Interviewer: The target is a ClpS core domain-containing adaptor protein from the Bacteroidota/Chlorobiota group: MTSKEIKRKQSGNPGNDSAKDNFLILHNDNVHSFDYVTHALIEICEHTFEQASQCTLITHYKGKCDIKKGGLKALKPLKDALTERNLNATIN

The starting binder is a nanobody: QLQLVESGGGLVQAGGSMRLSCAASGSISGYVMGWHRQAPGKQRELVAAILYAATLYDDSVKGRFTISRDNTKNTVYLQMNSLKVEDTAVYYCARLGKNFGDPDYWGQGTQVTVSS

Predicted structure:
């Protein structure tokens, strides 16, 4: 083990690991159809039809849905693409 | 003008099971369908919803209730297991419009009464 790896394990401190704990979040709107949202999630976020349908339902009834987890570098292009489609997306 | 007709309600003992049906006069494919309930003195609340194969449940019924549909019969079902007195309510079938928003069609409701 390297000193860096030992130090991290010994501390037990998870730190501020934003690269792995970021979430892309879709927020509800009253404008777009369920089909529009579902298709956007499949195309942009590479959701299966089932994942996209599930996220669409959650977004409607719970107000928002965590639609993808990843590092900021990976999520930002997806957020920008969703925003370009007039969907309300944020990264935590 | 879509019509939704619920059936299957009635009296059941706590711990028992019941299956509600909602027959639609037209296609339900591609629409969000839902079951809502209204207990005496309370607001109508979502119980379960379905969009294509995706389902969503209120936390109070998760693991006990199952929403499903049969597109060939234009029918939505609610299988209710491990029923509790707190599940006593009028249950309504609803269809949302194609956009996010409130349901655009409601059934007349069916009474479910769970006795201890």
């Amino acid at each position: 083990m390297t000193s860096k790896e030992i130090k991290r394990k010994q501390s037990g401190n998870p730190g501020n690991d934003s690269a792995k704990d970021n979430f892309l979040i879709l927020h509800n709107d009253n404008v777009h159809s369920f089909d529009y949202v579902t298709h956007a999630l499949i195309e942009i976020c590479e959701h299966t039809f089932e994942q996209a349908s599930q996220c669409t339902l959650i977004t409607h009834y719970k107000g928002k849905c965590d639609i993808k987890k990843g590092g900021l570098k990976a999520l930002k292009p997806l957020k920008d693409a969703l925003t370009e489609r007039n969907l309300n997306a944020t990264i935590n | 003008q879509l019509q939704l007709v619920e059936s299957g309600g009635g009296l059941v003992q706590a711990g028992g099971s019941m299956r509600l049906s909602c027959a639609a006069s037209g296609s339900i494919s591609g629409y969000v369908m839902g079951w809502h309930r209204q207990a005496p003195g309370k607001q109508r609340e979502l119980v379960a919803a379905i969009l294509y194969a995706a389902t969503l449940y209120d936390d109070s019924v998760k693991g006990r209730f199952t929403i499903s549909r049969d597109n060939t019969k234009n029918t939505v079902y609610l299988q209710m297991n491990s029923l509790k007195v707190e599940d006593t309510a009028v249950y309504y079938c609803a269809r949302l419009g194609k956009n996010f928003g409130d349901p655009d069609y409601w059934g007349q409701g069916t009474q479910v009464t769970v006795s201890s």

With each chain numbered sequentially, how does it sit?

Designer: Every structure and outcome here is computed, with nothing measured in a laboratory. The binder's CDR2 lies along the helix running from target Phe49 to Tyr61. Binder Val32 in CDR1, with Leu96 and Phe100 in CDR3, gathers around target Phe34.

Interviewer: What happens on mutating binder phenylalanine 100 to isoleucine?

Designer: Phe100 rests against target Phe34, Val37, Thr56 and His60. Predicted binding is about unchanged. Isoleucine only grazes target Asn30 and His60, so the contacts don't explain the tolerance.

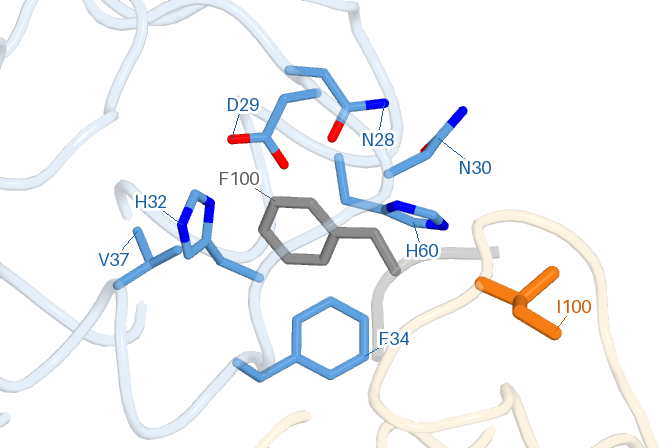
Phenylalanine 100 (gray, the old side chain) to isoleucine (orange, the new), with target residues including Phe34 and His60 in blue. In every panel, a dashed line is a polar contact in that particular model; the description keeps to bonds found in a majority of the models.

Interviewer: And phenylalanine 100 to leucine?

Designer: Replacing the same ring, this variant is also predicted to bind about as well. Leucine keeps target Phe34 and His60 and adds a backbone hydrogen bond with target His32, which may compensate.

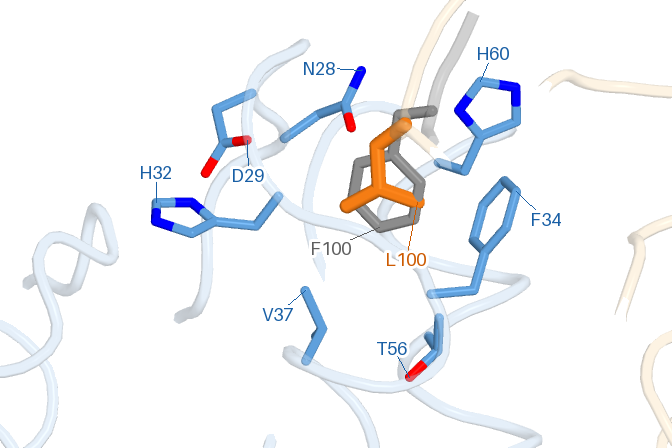
Phenylalanine 100 to leucine, with target His32, Phe34 and His60.

Interviewer: What about tyrosine 52 to arginine?

Designer: Tyr52 leans on target Phe49. The predicted effect is neutral. Arginine retains that contact and forms a salt bridge with target Asp35, perhaps offset by the cost of taking water from both charges.

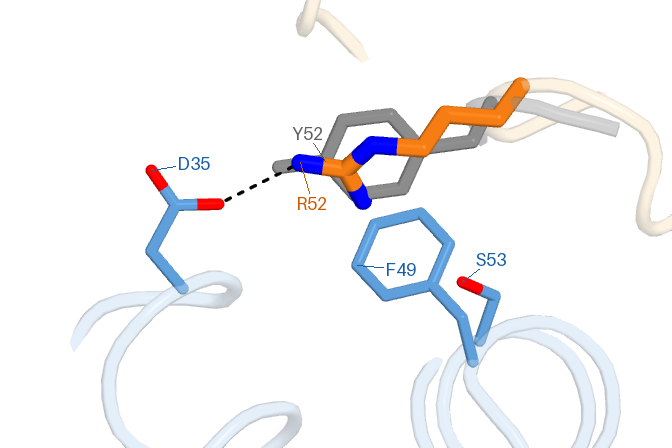
Tyrosine 52 to arginine, with target Asp35 and Phe49.

Interviewer: Glycine 97 to leucine?

Designer: Gly97 only brushes target Phe34. The mutation is expected neither to help nor to hurt. Leucine hardly reaches the target either, which probably explains it.

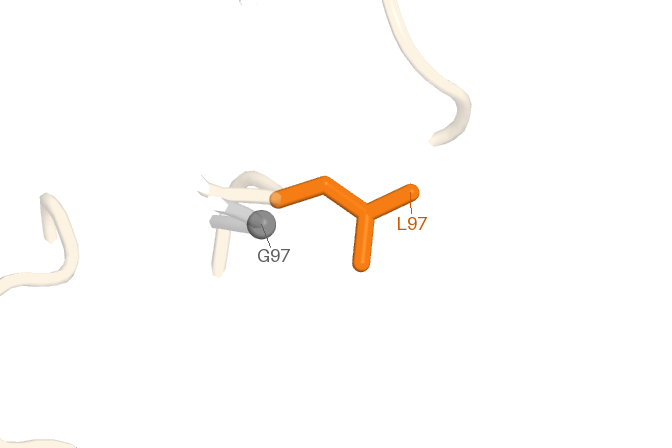
Glycine 97 to leucine, with no target residue near enough to draw.

Interviewer: Suppose valine 32, lysine 98 and glycine 101 all go to tryptophan.

Designer: Val32 touches target Phe34, Leu57 and Tyr61, while the backbones of Lys98 and Gly101 hydrogen-bond to target Phe34 and His60, respectively. This variant is a far poorer predicted binder. It has no reliable placement; crowding is plausible, but no single mutation can be blamed.

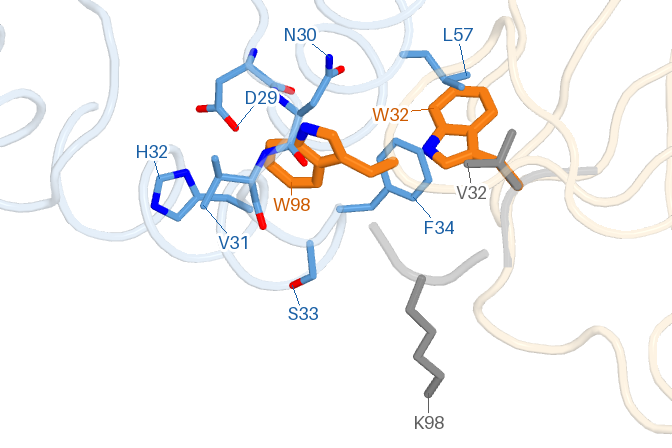
Valine 32 and lysine 98 to tryptophan, overlaid on the earlier pose near target Phe34 and Leu57.

Interviewer: How does alanine 54 to proline fare?

Designer: Ala54 sits against target Ser53 and Gln54. The predicted effect is negative. The binding arrangement becomes uncertain, possibly because proline restricts the CDR2 backbone.

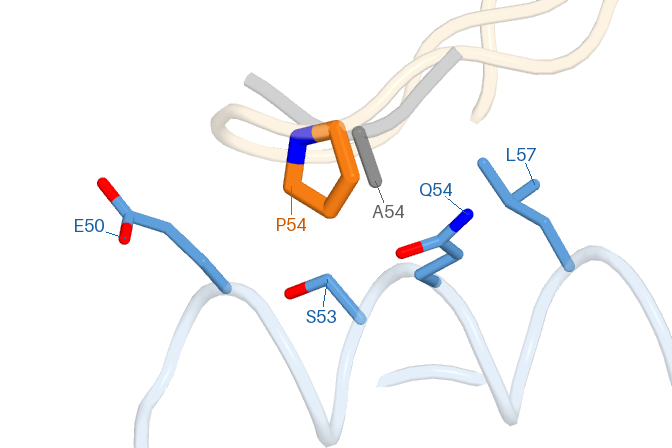
Alanine 54 to proline, with target Ser53 and Gln54.

Interviewer: And valine 32 to tryptophan alone?

Designer: Valine nestles among target Phe34, Leu57 and Tyr61, and the mutation is predicted to destabilize the complex. No dependable pose emerges, suggesting too little room for tryptophan.

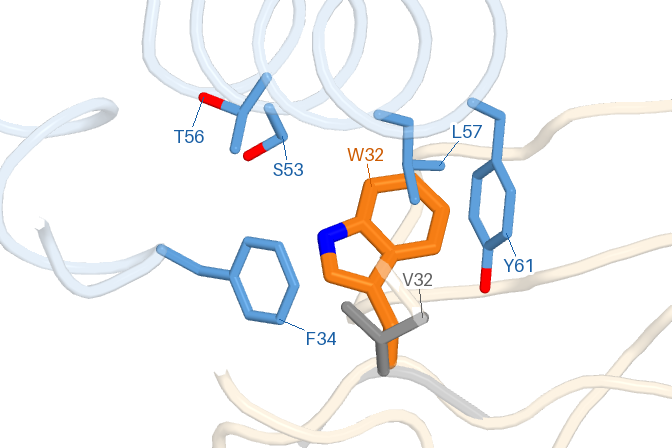
Valine 32 to tryptophan, overlaid on the earlier pose near target Phe34, Leu57 and Tyr61.

Interviewer: Asparagine 99 to arginine?

Designer: Asn99 skims target Val31 through Phe34. Predicted binding stays level, so the start remains the running best. Arginine hydrogen-bonds to the backbone of target Val31 and meets target Ser33, contacts perhaps too exposed to add much.

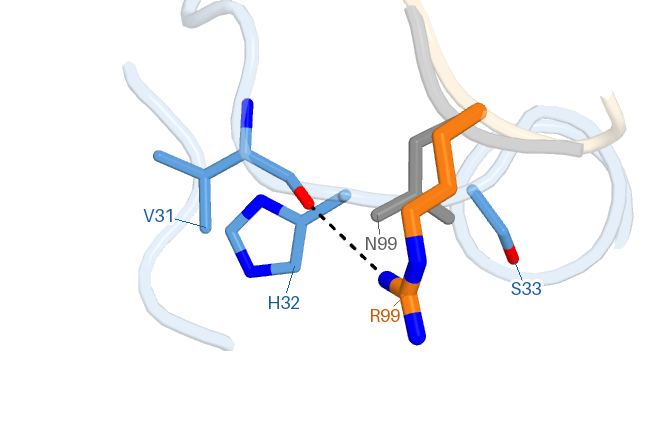
Asparagine 99 to arginine, with target Val31, His32 and Ser33.

Interviewer: What does alanine 54 to glycine do?

Designer: It removes the methyl beside target Ser53 and Gln54. The variant is predicted to bind better and becomes the running best. Glycine itself touches little, but binder Ala53 now meets target Glu50, and binder Leu56 meets target Ile58. Added flexibility may let the loop settle differently.

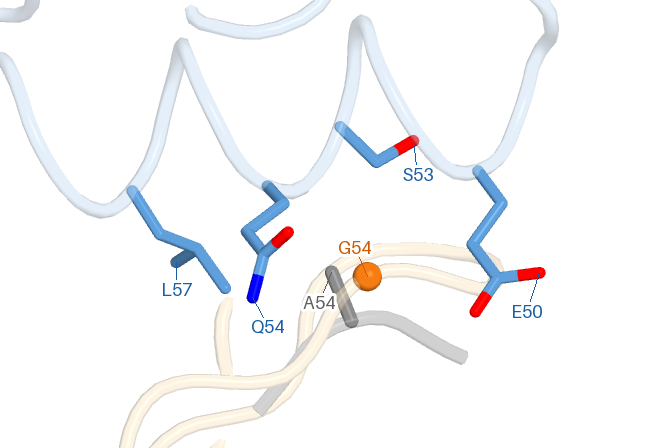
Alanine 54 to glycine, with target Glu50, Ser53 and Gln54.

Interviewer: On that background, alanine 53 to glycine?

Designer: Ala53 lies against target Glu50. The predicted effect is positive, so the running best now carries both glycines. Gly53 only grazes the helix, while binder Asn99 and Phe100 gain contact with target Ser33, and Phe100 adds a backbone hydrogen bond with target His32. The whole binder may have shifted.

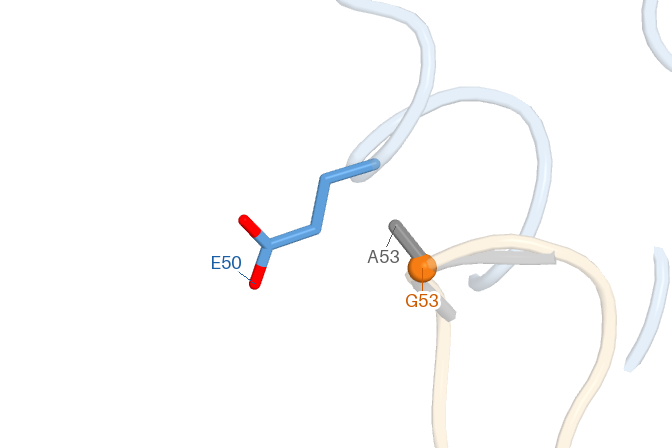
Alanine 53 to glycine, with target Glu50.

Interviewer: Then glycine 54 back to alanine?

Designer: Gly54 lightly touches target Glu50, Ser53, Gln54 and Leu57. The mutation is expected to hurt greatly. Alanine rests on target Ser53 and Gln54, but binder Leu51 loses its packing and backbone hydrogen bond with target Ser53, and binder Leu56 loses target Ile58. The methyl may hold this loop off the helix.

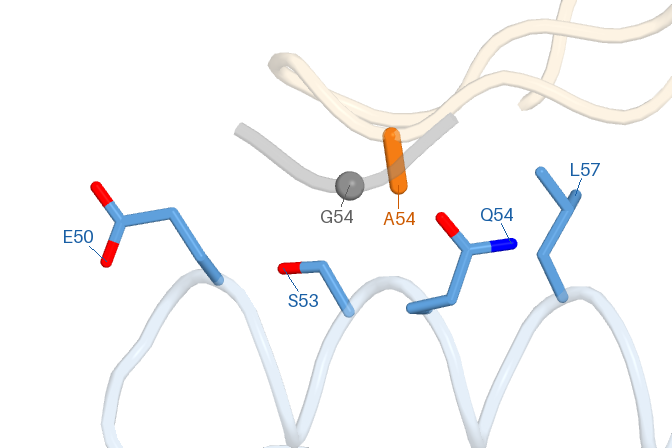
Glycine 54 to alanine, with target Ser53 and Gln54.

Interviewer: What about leucine 51 to phenylalanine?

Designer: Leu51 contacts target Phe34, Ser53, Thr56 and Leu57, and makes that backbone hydrogen bond. The variant is predicted to bind far worse. It cannot be placed with confidence; perhaps the ring doesn't fit the way this glycine-rich loop sits.

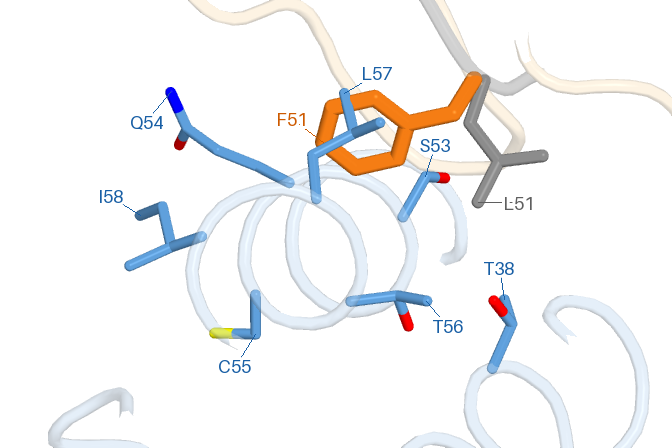
Leucine 51 to phenylalanine, overlaid on the earlier pose near target Ser53, Thr56 and Leu57.

Interviewer: And leucine 51 to phenylalanine, glycine 54 to alanine and aspartate 104 to alanine together?

Designer: Leu51 and Gly54 have the contacts just described, and Asp104 has no lasting one. This is a better predicted binder, and all three mutations enter the running best. Phe51 fits against target Phe34, Ser53, Thr56 and Leu57, and Ala54 against target Ser53 and Gln54. Binder Leu96 gains target Tyr61, while Ala104 makes no steady contact.

Two of these mutations are each strongly unfavorable alone, so they may be coupled, with alanine positioning the loop to admit the ring. The contribution of Ala104 isn't isolated.

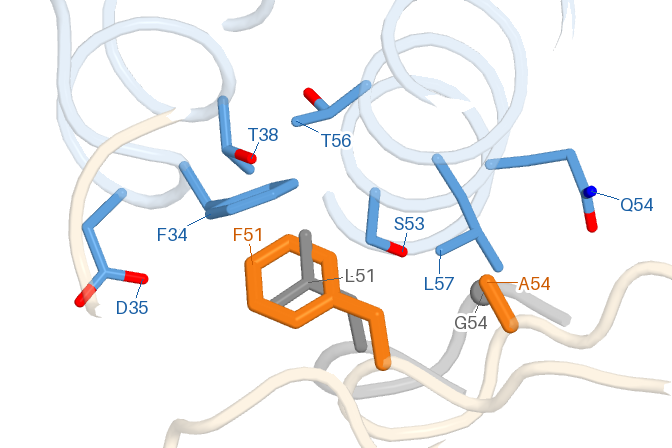
Leucine 51 to phenylalanine and glycine 54 to alanine, with target Phe34, Ser53, Gln54 and Leu57.

Interviewer: From there, leucine 96 to phenylalanine?

Designer: Leu96 touches target Phe34, His60 and Tyr61. The mutation is predicted to destabilize the complex. The ring loses target His60, which binder Phe100 and Gly101 engage instead, so its bulk may rearrange CDR3 unfavorably.

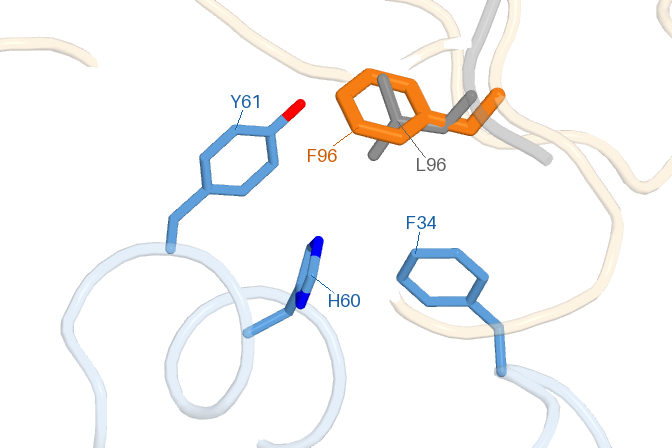
Leucine 96 to phenylalanine, with target Phe34, His60 and Tyr61.

Interviewer: How about alanine 49 to valine, with phenylalanines 51 and 100 both to tyrosine?

Designer: Ala49 meets target Tyr61, and Phe51 sits between target Phe34 and the helix. Phe100 contacts target Asp29, Phe34, Val37 and Thr56, with a backbone bond to target His32. The predicted effect is negative.

Val49 adds target Leu57, and Tyr51 hydrogen-bonds to target Phe34, Asp35 and Thr38. But binder Tyr52 loses a hydrogen bond to target Asp35, and Tyr100 moves to target Asn30 and His60. The new bonds apparently don't repay the losses, though the mutations' effects can't be separated.

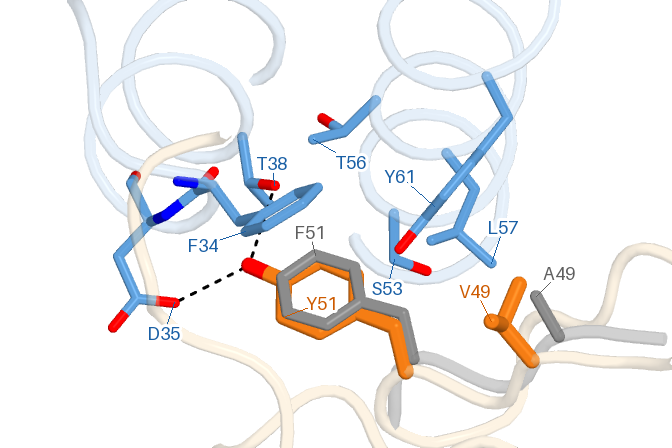
Phenylalanine 51 to tyrosine and alanine 49 to valine, with target Asp35, Thr38, Leu57 and Tyr61.

Interviewer: Phenylalanine 100 to tryptophan?

Designer: Phe100 starts in that same niche by target Phe34 and Val37. The variant is a poorer predicted binder. Tryptophan keeps every contact and adds target Asn28, Asn30 and Thr59, so contacts alone don't explain this. Covering polar groups may carry a cost.

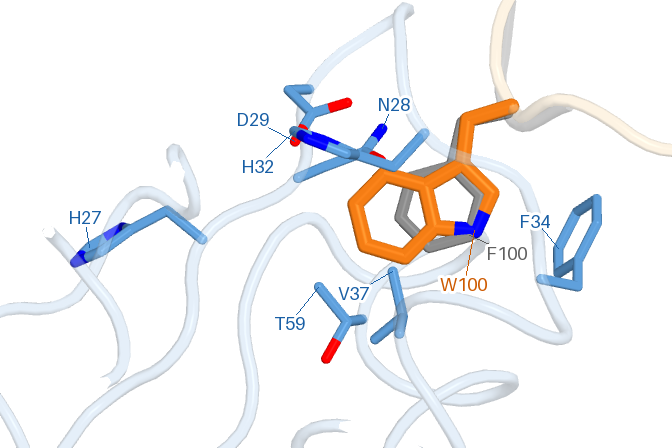
Phenylalanine 100 to tryptophan, with target Asn28, Phe34, Val37 and Thr59.

Interviewer: And phenylalanine 51 back to leucine?

Designer: The ring touches target Phe34, Ser53, Thr56 and Leu57. Replacing it is expected to hurt. Leucine no longer reaches target Phe34, suggesting that the aromatic contact matters when binder position 54 is alanine.

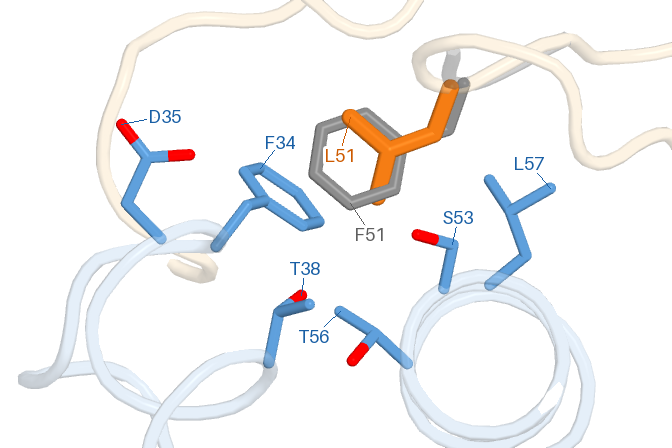
Phenylalanine 51 to leucine, with target Phe34, Thr56 and Leu57.

Interviewer: What of lysine 98 to asparagine, asparagine 99 to tyrosine and phenylalanine 100 to leucine?

Designer: Lys98 bonds backbone to backbone with target Phe34, Asn99 lies on target His32 and Ser33, and Phe100 occupies its niche. The variant is predicted to bind worse. Asn98 and Tyr99 preserve their positions' contacts, while Leu100 gains target His60 but loses target Val37, Thr56 and the His32 bond. Those losses may be responsible, but the other mutations could contribute.

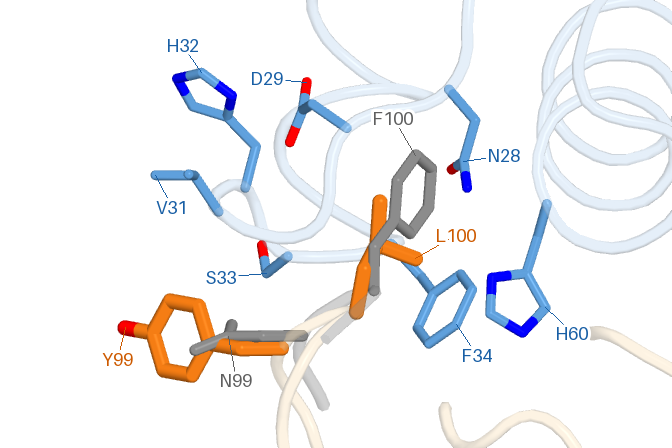
Phenylalanine 100 to leucine and asparagine 99 to tyrosine, with target His32, Ser33, Phe34 and His60.

Interviewer: And alanine 54 to glycine in this running best?

Designer: Ala54 rests on target Ser53 and Gln54. The predicted effect is strongly negative, and no trustworthy pose remains. The same mutation is favorable alongside binder Leu51, which supports the idea that Phe51 depends on Ala54.

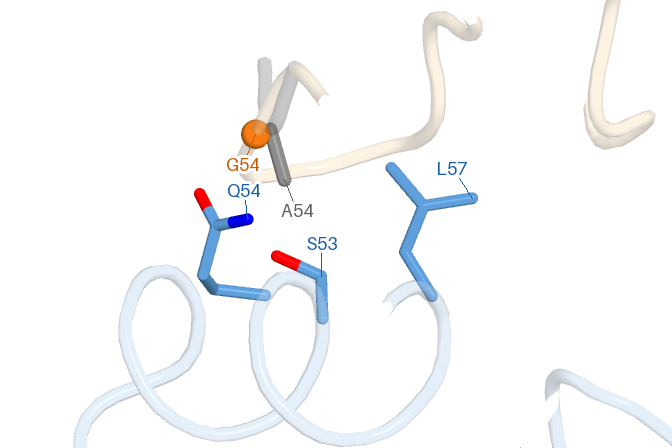
Alanine 54 to glycine, overlaid on the earlier pose near target Ser53, Gln54 and Leu57.

Interviewer: Which design comes out best overall?

Designer: The one differing from the start by leucine 51 to phenylalanine, alanine 53 to glycine and aspartate 104 to alanine. It is predicted to bind far better than the start, with a confidently modelled interface. Its sequence is: QLQLVESGGGLVQAGGSMRLSCAASGSISGYVMGWHRQAPGKQRELVAAIFYGATLYDDSVKGRFTISRDNTKNTVYLQMNSLKVEDTAVYYCARLGKNFGDPAYWGQGTQVTVSS

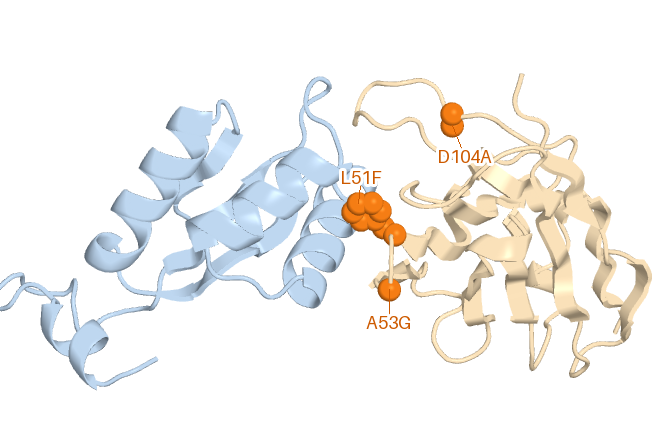
The whole final complex, target pale blue and binder pale orange, with side chains that differ from the start as orange spheres.

Interviewer: So what does this target want from a binder?

Designer: The predictions favor closely fitted hydrophobic side chains over target Phe34, Leu57 and Tyr61, supplied by binder Val32, Leu46, Ala49, Phe51, Leu56, Leu96 and Phe100. Around them, the backbones of binder Thr55, Lys98 and Phe100 hydrogen-bond to target Gln54, Phe34 and His32, respectively, and binder Tyr52 bonds to target Asp35.

In the binder's CDR2, they favor glycine at 53 and choosing 51 and 54 as a pair: leucine goes with glycine, while the best design has phenylalanine with alanine. They argue against mixing those pairs, and against proline at 54, tryptophan at 32 or 100, and phenylalanine at 96. Extra polar contacts from arginine at 52 or 99 bring no predicted gain.